The target was a PTS EIIA type-2 domain-containing protein.

Target sequence: MSEGIKQFFKEDLVLQSSASTKEDVFKEVGELLYSKGYVKESFTEGLLEREQDFPTGLDLSAVIEGNTTNVAIPHTEAHHCLDKVVLFVQLEKPLTFNNMIKPTEQLEVKYLFVIVNNDGGNQTNILSNLMDFLTKKENIEKMDSSESPEAIFQFLTEE

Starting binder: MKLTKREAFHLFSPLTGKIAEMILKGAPKKEMEEYLKIYEKALDYVDDPGFYKELYKFLKRKVNQ

In silico complex, binder last:
């Protein structure tokens, strides 16, 4: 698990957000990533446009029996990105996202995994390895039981 | 002929959902492989397939587990 994705998580790319809308959290995320040099200034608008057209909410109950925690994997086109990283966001209040597989369905999302990938995806495994991680019940349970974003980061990067 | 971004979304979204459902329910591997083959062929018709190609890699691994 950690070998596939741990290299993309950074200690300073863990955020606890009190935002009350998708627009506000995407602005917060984009400003953070831009200020650290991981994305171009255009990344925020790219996230907003893509999410509106192609939602990224994941209904984990479809692959984990009994699960009630949902996540989203916001991302945008490679030309907005300067690096390969994942920003982990813990939401203080769940936010509504649309289901990627059933776009008319709404999900209450607790965590965001914001994917920054500057190469178009063909030779990187960020998304595929993230999906492996997210579809294991024990991983979701550990995130839900963690007391802080720092504890979640330690879990995301442990071997 | 290439699919538009909108056409690709309408194709790959339900196809991803179908395969994910089959994995959860323990459908026969041979049947899941048939859907994966369709998925892989469809990637040839997308200008920027990277996102769907990563989803394909994930689904293929789950089917083979």
């Amino acid at each position: 698990m950690s070998e596939g994705i741990k290299q993309f998580f950074k200690e300073d790319l863990v955020l606890q957000s009190s935002a009350s809308t998708k627009e506000d959290v995407f602005k917060e995320v984009g400003e953070l990533l831009y200020s650290k040099g991981y994305v171009k200034e255009s990344f925020t608008e790219g996230l907003l446009e893509r999410e509106q057209d192609f939602p990224t909410g994941l209904d984990l109950s479809a692959v984990i029996e009994g699960n009630t925690t949902n996540v989203a994997i916001p991302h945008t086109e490679a030309h907005h990105c300067l690096d390969k990283v994942v920003l982990f966001v813990q939401l203080e209040k769940p936010l509504t996202f649309n289901n990627m597989i059933k776009p008319t369905e709404q999900l209450e999302v607790k965590y965001l995994f914001v994917i920054v990938n500057n190469d178009g995806g063909n030779q990187t495994n960020i998304l595929s390895n993230l999906m492996d991680f997210l579809t294991k019940k024990e991983n979701i349970e550990k995130m839900d039981s963690s007391e802080s974003p720092e504890a979640i980061f330690q879990f995301l990067t442990e071997e | 002929m290439k699919l538009t971004k909108r056409e690709a979304f309408h194709l790959f979204s339900p196809l991803t959902g179908k395969i994910a459902e089959m994995i959860l329910k323990g459908a026969p591997k041979k049947e899941m492989e048939e859907y994966l083959k369709i998925y892989e062929k469809a990637l040839d018709y997308v200008d920027d397939p990277g996102f769907y190609k990563e989803l394909y890699k994930f689904l293929k691994r789950k089917v083979n587990q």

All structures and effects on binding were computed, and none was tested by experiment.

## Candidate 1

Gly50→Gln + Phe58→Leu ranked worse than the starting design, which remained the parent. In the binder's third helix, Gly50 had grazed target residues Gly120, Gly121 and Asn122, while Phe58 lay against target Ser128, Met131, Asp132 and Thr135. The candidate had no reliable pose. Crowding at position 50 or reduced packing at 58 could have been responsible.

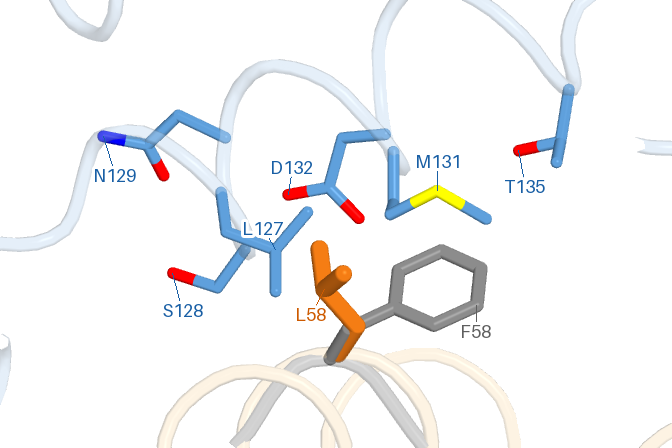
Phe58→Leu overlaid on the parent's pose, with the old side chain gray, the new one orange and target residues, including Met131 and Thr135, blue. These views use one predicted model apiece and draw its polar contacts as dashes; the text goes by what most predictions agree on, which may be fewer bonds.

## Candidate 2

Lys53→Arg + Leu55→Met, both in the third helix, was predicted to improve binding and became the parent. Lys53 had brushed target Asn122, whereas Arg53 found no lasting partner. Leu55 had rested on target Leu127, while Met55 only skimmed that residue and Met100. Binder Glu54 gained contact with target Gly121, but these shifts did not clearly explain the improvement.

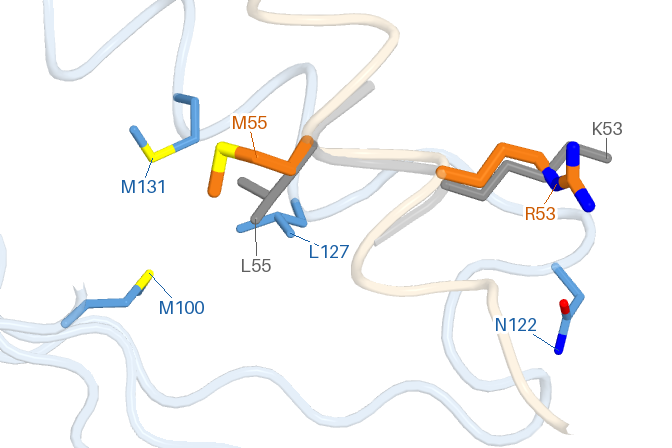
Lys53→Arg + Leu55→Met beside target Met100, Asn122, Leu127 and Met131.

## Candidate 3

Gly17→Trp underperformed in silico. This first-helix glycine had scarcely reached target Ile101, and tryptophan covered both Ile101 and Lys102. Binder Ser13 also gained contact with target Ile101, while binder Glu54 lost target Gly121. The bulky ring may have shifted how the binder sat.

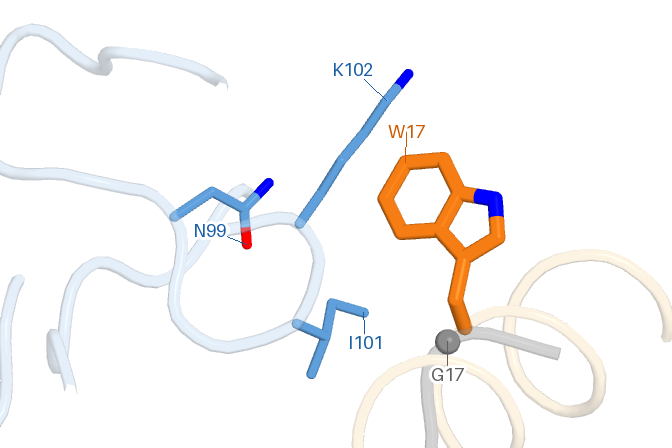
Gly17→Trp with target Asn99, Ile101 and Lys102.

## Candidate 4

Phe51→Trp was predicted to strengthen binding and was carried forward. From the third helix, phenylalanine had contacted target His75, Met100 and Leu127, with a backbone hydrogen bond to Gly120. Tryptophan gave up that bond and Met100, kept His75 and Leu127, and packed against Ile115 and Gly120. Its larger ring probably filled this partly nonpolar site better.

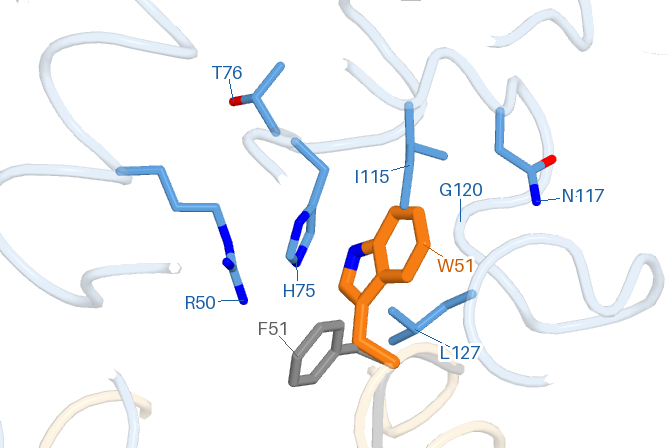
Phe51→Trp among target His75, Ile115, Gly120 and Leu127.

## Candidate 5

With Trp51→His + Phe58→Leu, the design ranked far worse and could not be placed on the target with confidence. Both changes shrank aromatic side chains of the third helix, one facing target His75 and Leu127, the other Met131 and Thr135. Loss of nonpolar surface was a likely cause, though each change's share was unknown.

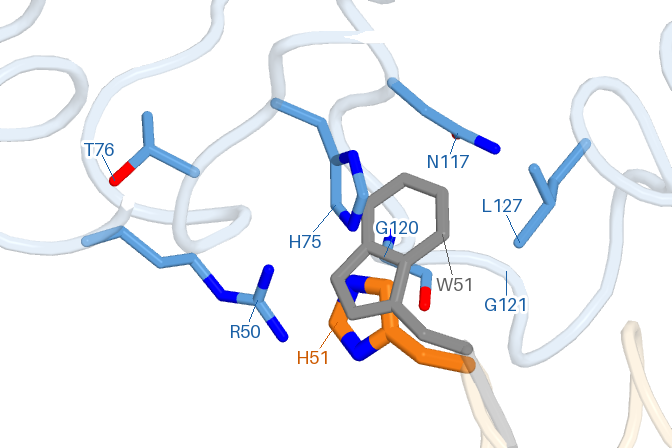
Trp51→His overlaid on the parent's pose near target His75, Gly120 and Leu127.

## Candidate 6

Leu24→Met ranked about level with the parent and was not kept. At this first-helix position, methionine lay against target Ala62 and Val63 just as leucine had, suggesting that a flexible nonpolar chain served this small patch equally well.

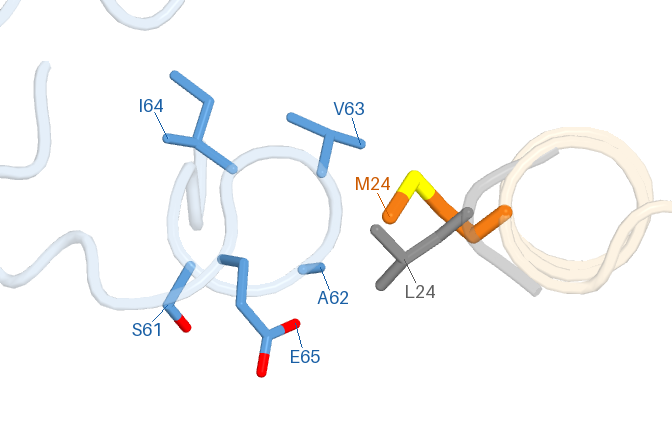
Leu24→Met beside target Ala62, Val63 and Glu65.

## Candidate 7

Leu24→Ile left predicted binding essentially unchanged, so leucine stayed. Isoleucine preserved the contacts with target Ala62 and Val63. Among similarly sized hydrophobic residues, branching seemed to matter little here.

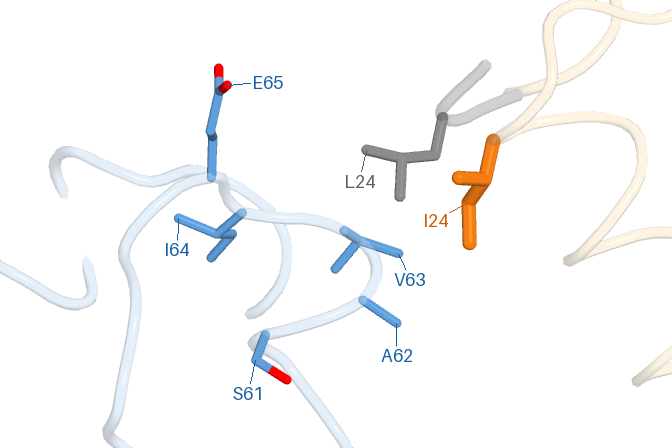
Leu24→Ile beside target Ala62, Val63 and Ile64.

## Candidate 8

Ser13→Trp + Glu54→Leu was expected to hurt binding severely, and no dependable pose emerged. First-helix Ser13 had hydrogen-bonded to the backbone of target Met100. Third-helix Glu54 had bonded to the backbone of target Ile126, Leu127 and Ser128, at the start of a helix, where exposed amide groups suit a carboxylate. Leucine's side chain cannot make such bonds, and tryptophan may have been too large for serine's place.

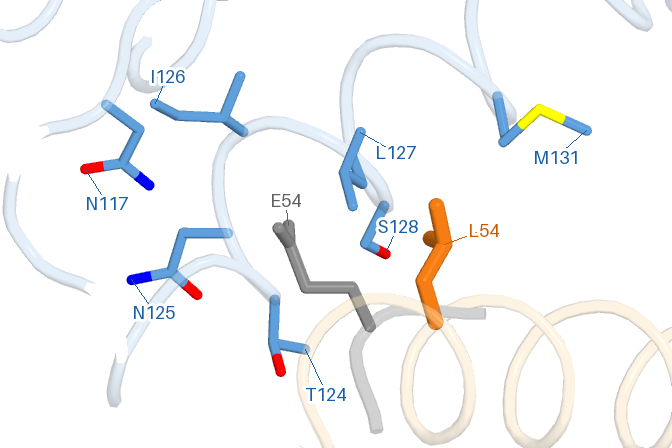
Glu54→Leu with target Asn125, Ile126, Leu127 and Ser128.

## Candidate 9

Pro14→Tyr + Gly50→His was predicted to weaken binding. Neither residue at first-helix position 14 engaged the target steadily. His50 leaned on target Gly120, replacing glycine's backbone hydrogen bond to Asn122. Binder Asp48 also lost its bond to Asn122, and binder Trp51 and Glu54 lost target Gly120 and Gly121, respectively. A side chain at 50 may have pushed this target loop away.

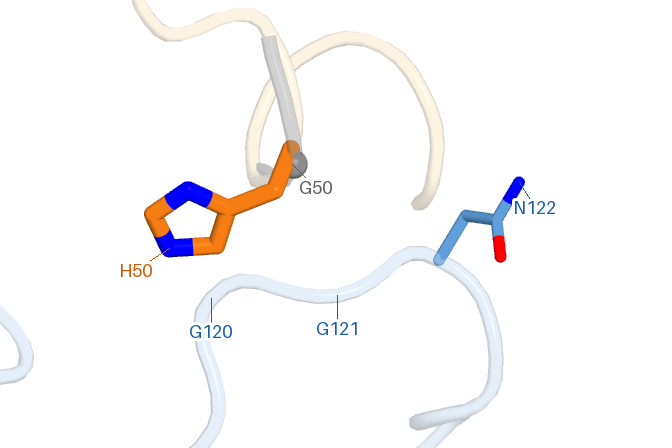
Gly50→His next to target Gly120, Gly121 and Asn122.

## Candidate 10

Arg61→Ser underperformed the parent in silico. Near the end of the third helix, arginine had formed a salt bridge with target Asp132 and a hydrogen bond to the Ser128 backbone. Serine was apparently too short for either, and binder Glu54 stopped packing against Ser128. New links from binder Lys62 to target Asp132 and Thr135, and from binder Arg53 to target Asn122, did not compensate.

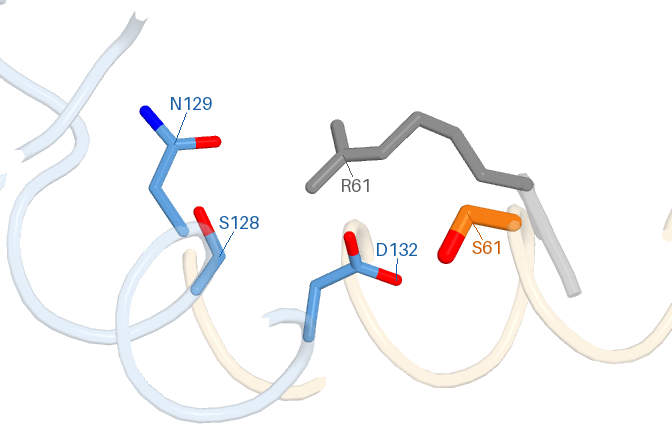
Arg61→Ser facing target Ser128, Asn129 and Asp132.

## Candidate 11

Ala20→Asp was predicted to impair binding greatly. This first-helix alanine had made no persistent target contact, yet its replacement left the pose uncertain. A charge beside nonpolar target Ala62 and Val63 would plausibly be costly to bury.

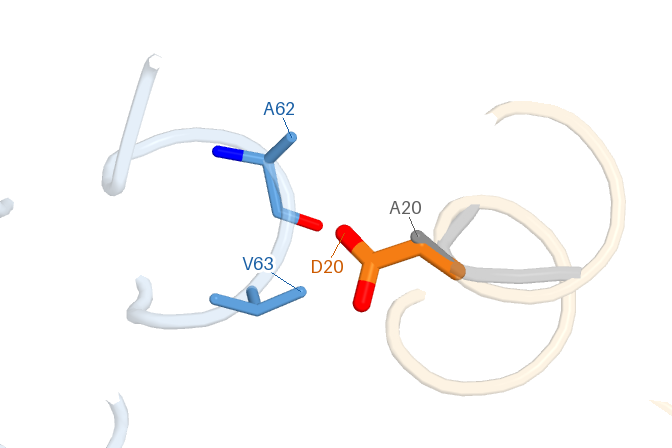
Ala20→Asp overlaid on the parent's pose near target Ala62 and Val63.

## Candidate 12

Phe58→Val ranked far worse and yielded no trustworthy complex. Valine probably could not span the target helix from Ser128 to Thr135 as the ring had. Its branching near the backbone also makes it a poorer helix former.

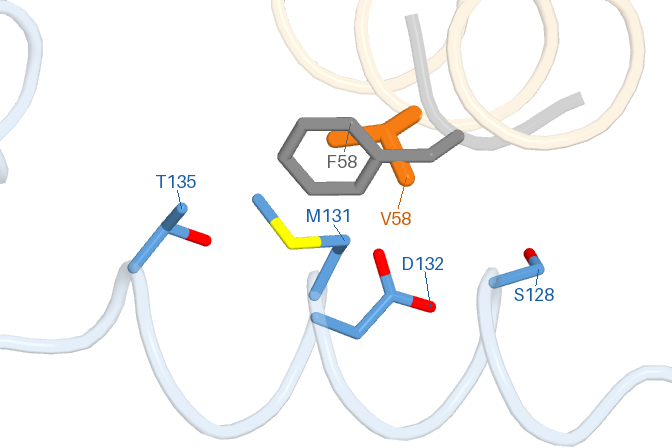
Phe58→Val with target Ser128, Met131, Asp132 and Thr135.

## Candidate 13

Trp51→Met + Arg61→Lys was expected to hurt binding. Met51 retained target His75 and Leu127 but lost Ile115 and Gly120. Lys61 kept the salt bridge to target Asp132 without arginine's bond to the Ser128 backbone. Each replacement did only part of its predecessor's job, and either could have explained the decline.

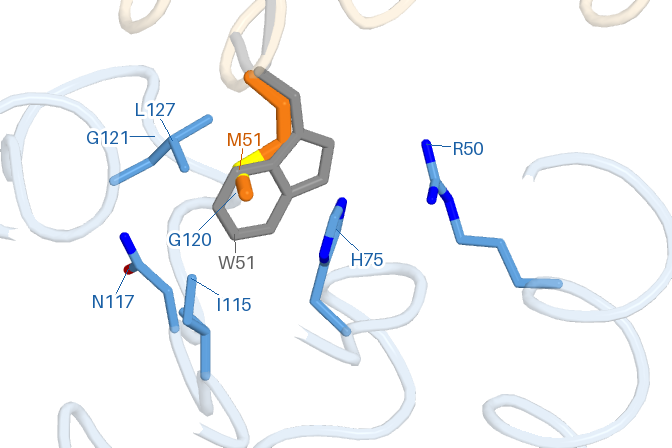
Trp51→Met among target His75, Ile115, Gly120 and Leu127.

## Candidate 14

Ala20→Phe outperformed the parent in silico and replaced it. Where alanine had lacked a steady partner, the ring reached target Ala62, Val63 and Ile101. Together with the aspartate result, this suggested a hydrophobic gap that rewarded filling and tolerated negative charge poorly.

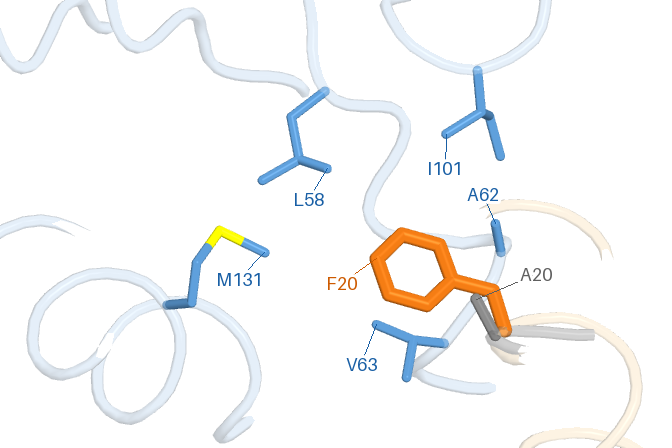
Ala20→Phe among target Leu58, Ala62, Val63, Ile101 and Met131.

## Candidate 15

For Phe58→Lys, binding was predicted to weaken sharply, with no well-defined pose. Although lysine could in principle pair with target Asp132, its thin, charged chain apparently could not replace a broad ring against Met131 and its neighbors.

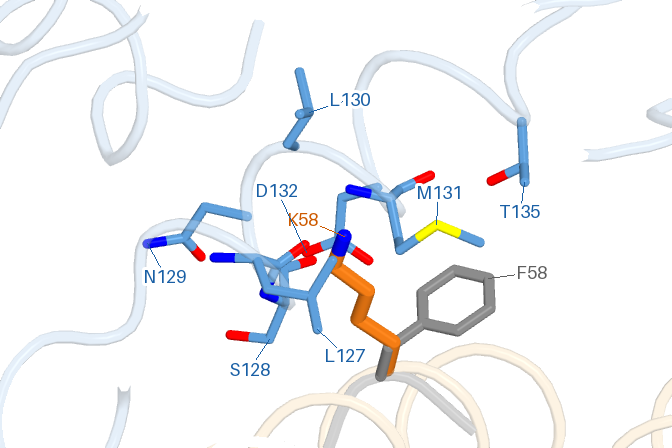
Phe58→Lys overlaid on the parent's pose near target Met131, Asp132 and Thr135.

## Candidate 16

Arg6→Tyr + Lys57→Glu ranked better, and both changes were kept. In the first helix, Arg6's hydrogen bond to the target Asp53 backbone gave way to a glancing contact between Tyr6 and target Phe54. In the third, Glu57 lost lysine's bond to target Asn125, while binder Arg53 gained bonds to Asn125 and the target Gly121 backbone. Glu57, one turn away, may have oriented that arginine, but neither change was tested alone.

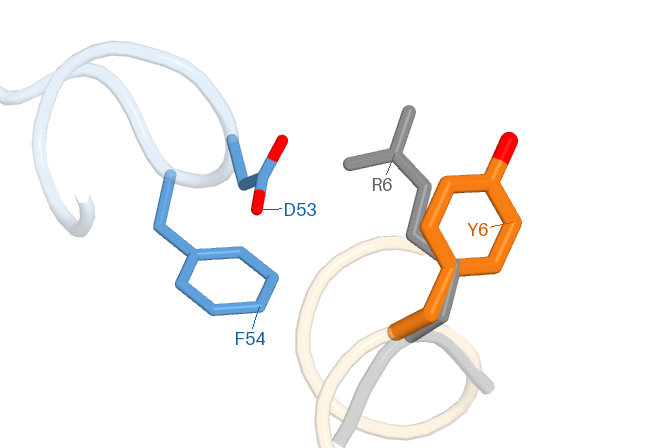
Arg6→Tyr beside target Asp53 and Phe54.

## Candidate 17

Phe20→Ala + Gly50→Glu underperformed in silico by a wide margin. Alanine surrendered the ring's contacts with target Ala62, Val63 and Ile101, and binder Leu24 lost Val63. Glu50 met target Gly121, but the bonds from binder positions 48 and 50 to Asn122 disappeared. Binder Trp51 exchanged target Gly120 for Ile73, and binder Met55 settled against target Leu127. Reopening the hydrophobic gap and disturbing the loop may both have contributed.

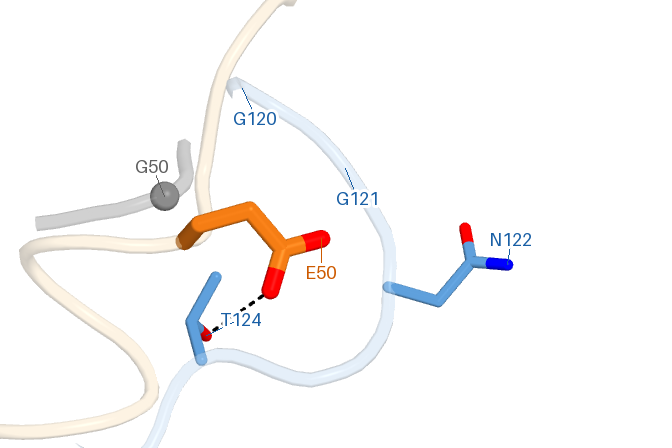
Gly50→Glu next to target Gly120, Gly121, Asn122 and Thr124.

## Final design

Candidate 16 was the best overall and ranked far better than the start, with a confidently predicted interface. It carried Arg6→Tyr + Ala20→Phe + Phe51→Trp + Lys53→Arg + Leu55→Met + Lys57→Glu.

Final sequence: MKLTKYEAFHLFSPLTGKIFEMILKGAPKKEMEEYLKIYEKALDYVDDPGWYREMYEFLKRKVNQ

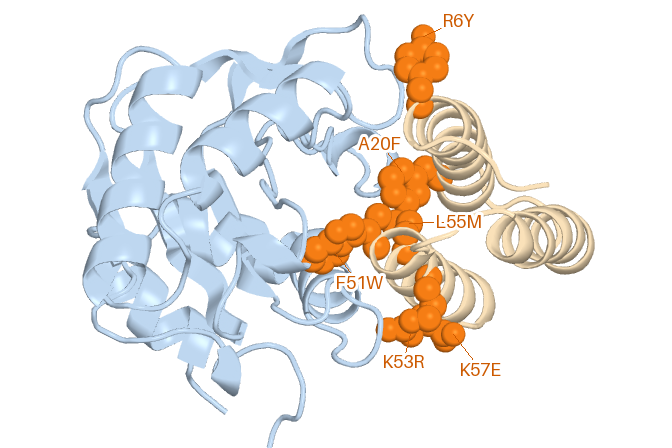
The final complex, with the target pale blue, the binder pale orange and side chains that differ from the start as orange spheres.

## What the predictions favored

The predictions favored large aromatic side chains at three binder positions: Phe20 against target Ala62, Val63 and Ile101; Trp51 against target His75, Ile115 and Leu127; and Phe58 along the target helix around Met131. At binder position 24, leucine, methionine and isoleucine served about equally.

The preferred polar contacts came from binder Arg61, reaching target Asp132 and Ser128, and binder Glu54, capping the target helix at Ile126 to Ser128. Binder Ser13 bonded to the target Met100 backbone, while binder Asp48, Gly50 and Arg53 held the target loop from Gly121 to Asn125. Binder Lys5, Phe9 and Thr16 also made contacts but were never varied.

The predictions disfavored aspartate at 20, tryptophan at 17, serine at 61 and removal of the ring at 58. Smaller residues at 51, side chains at 50, and replacement of Ser13 and Glu54 also looked unfavorable, though that evidence came only from paired changes.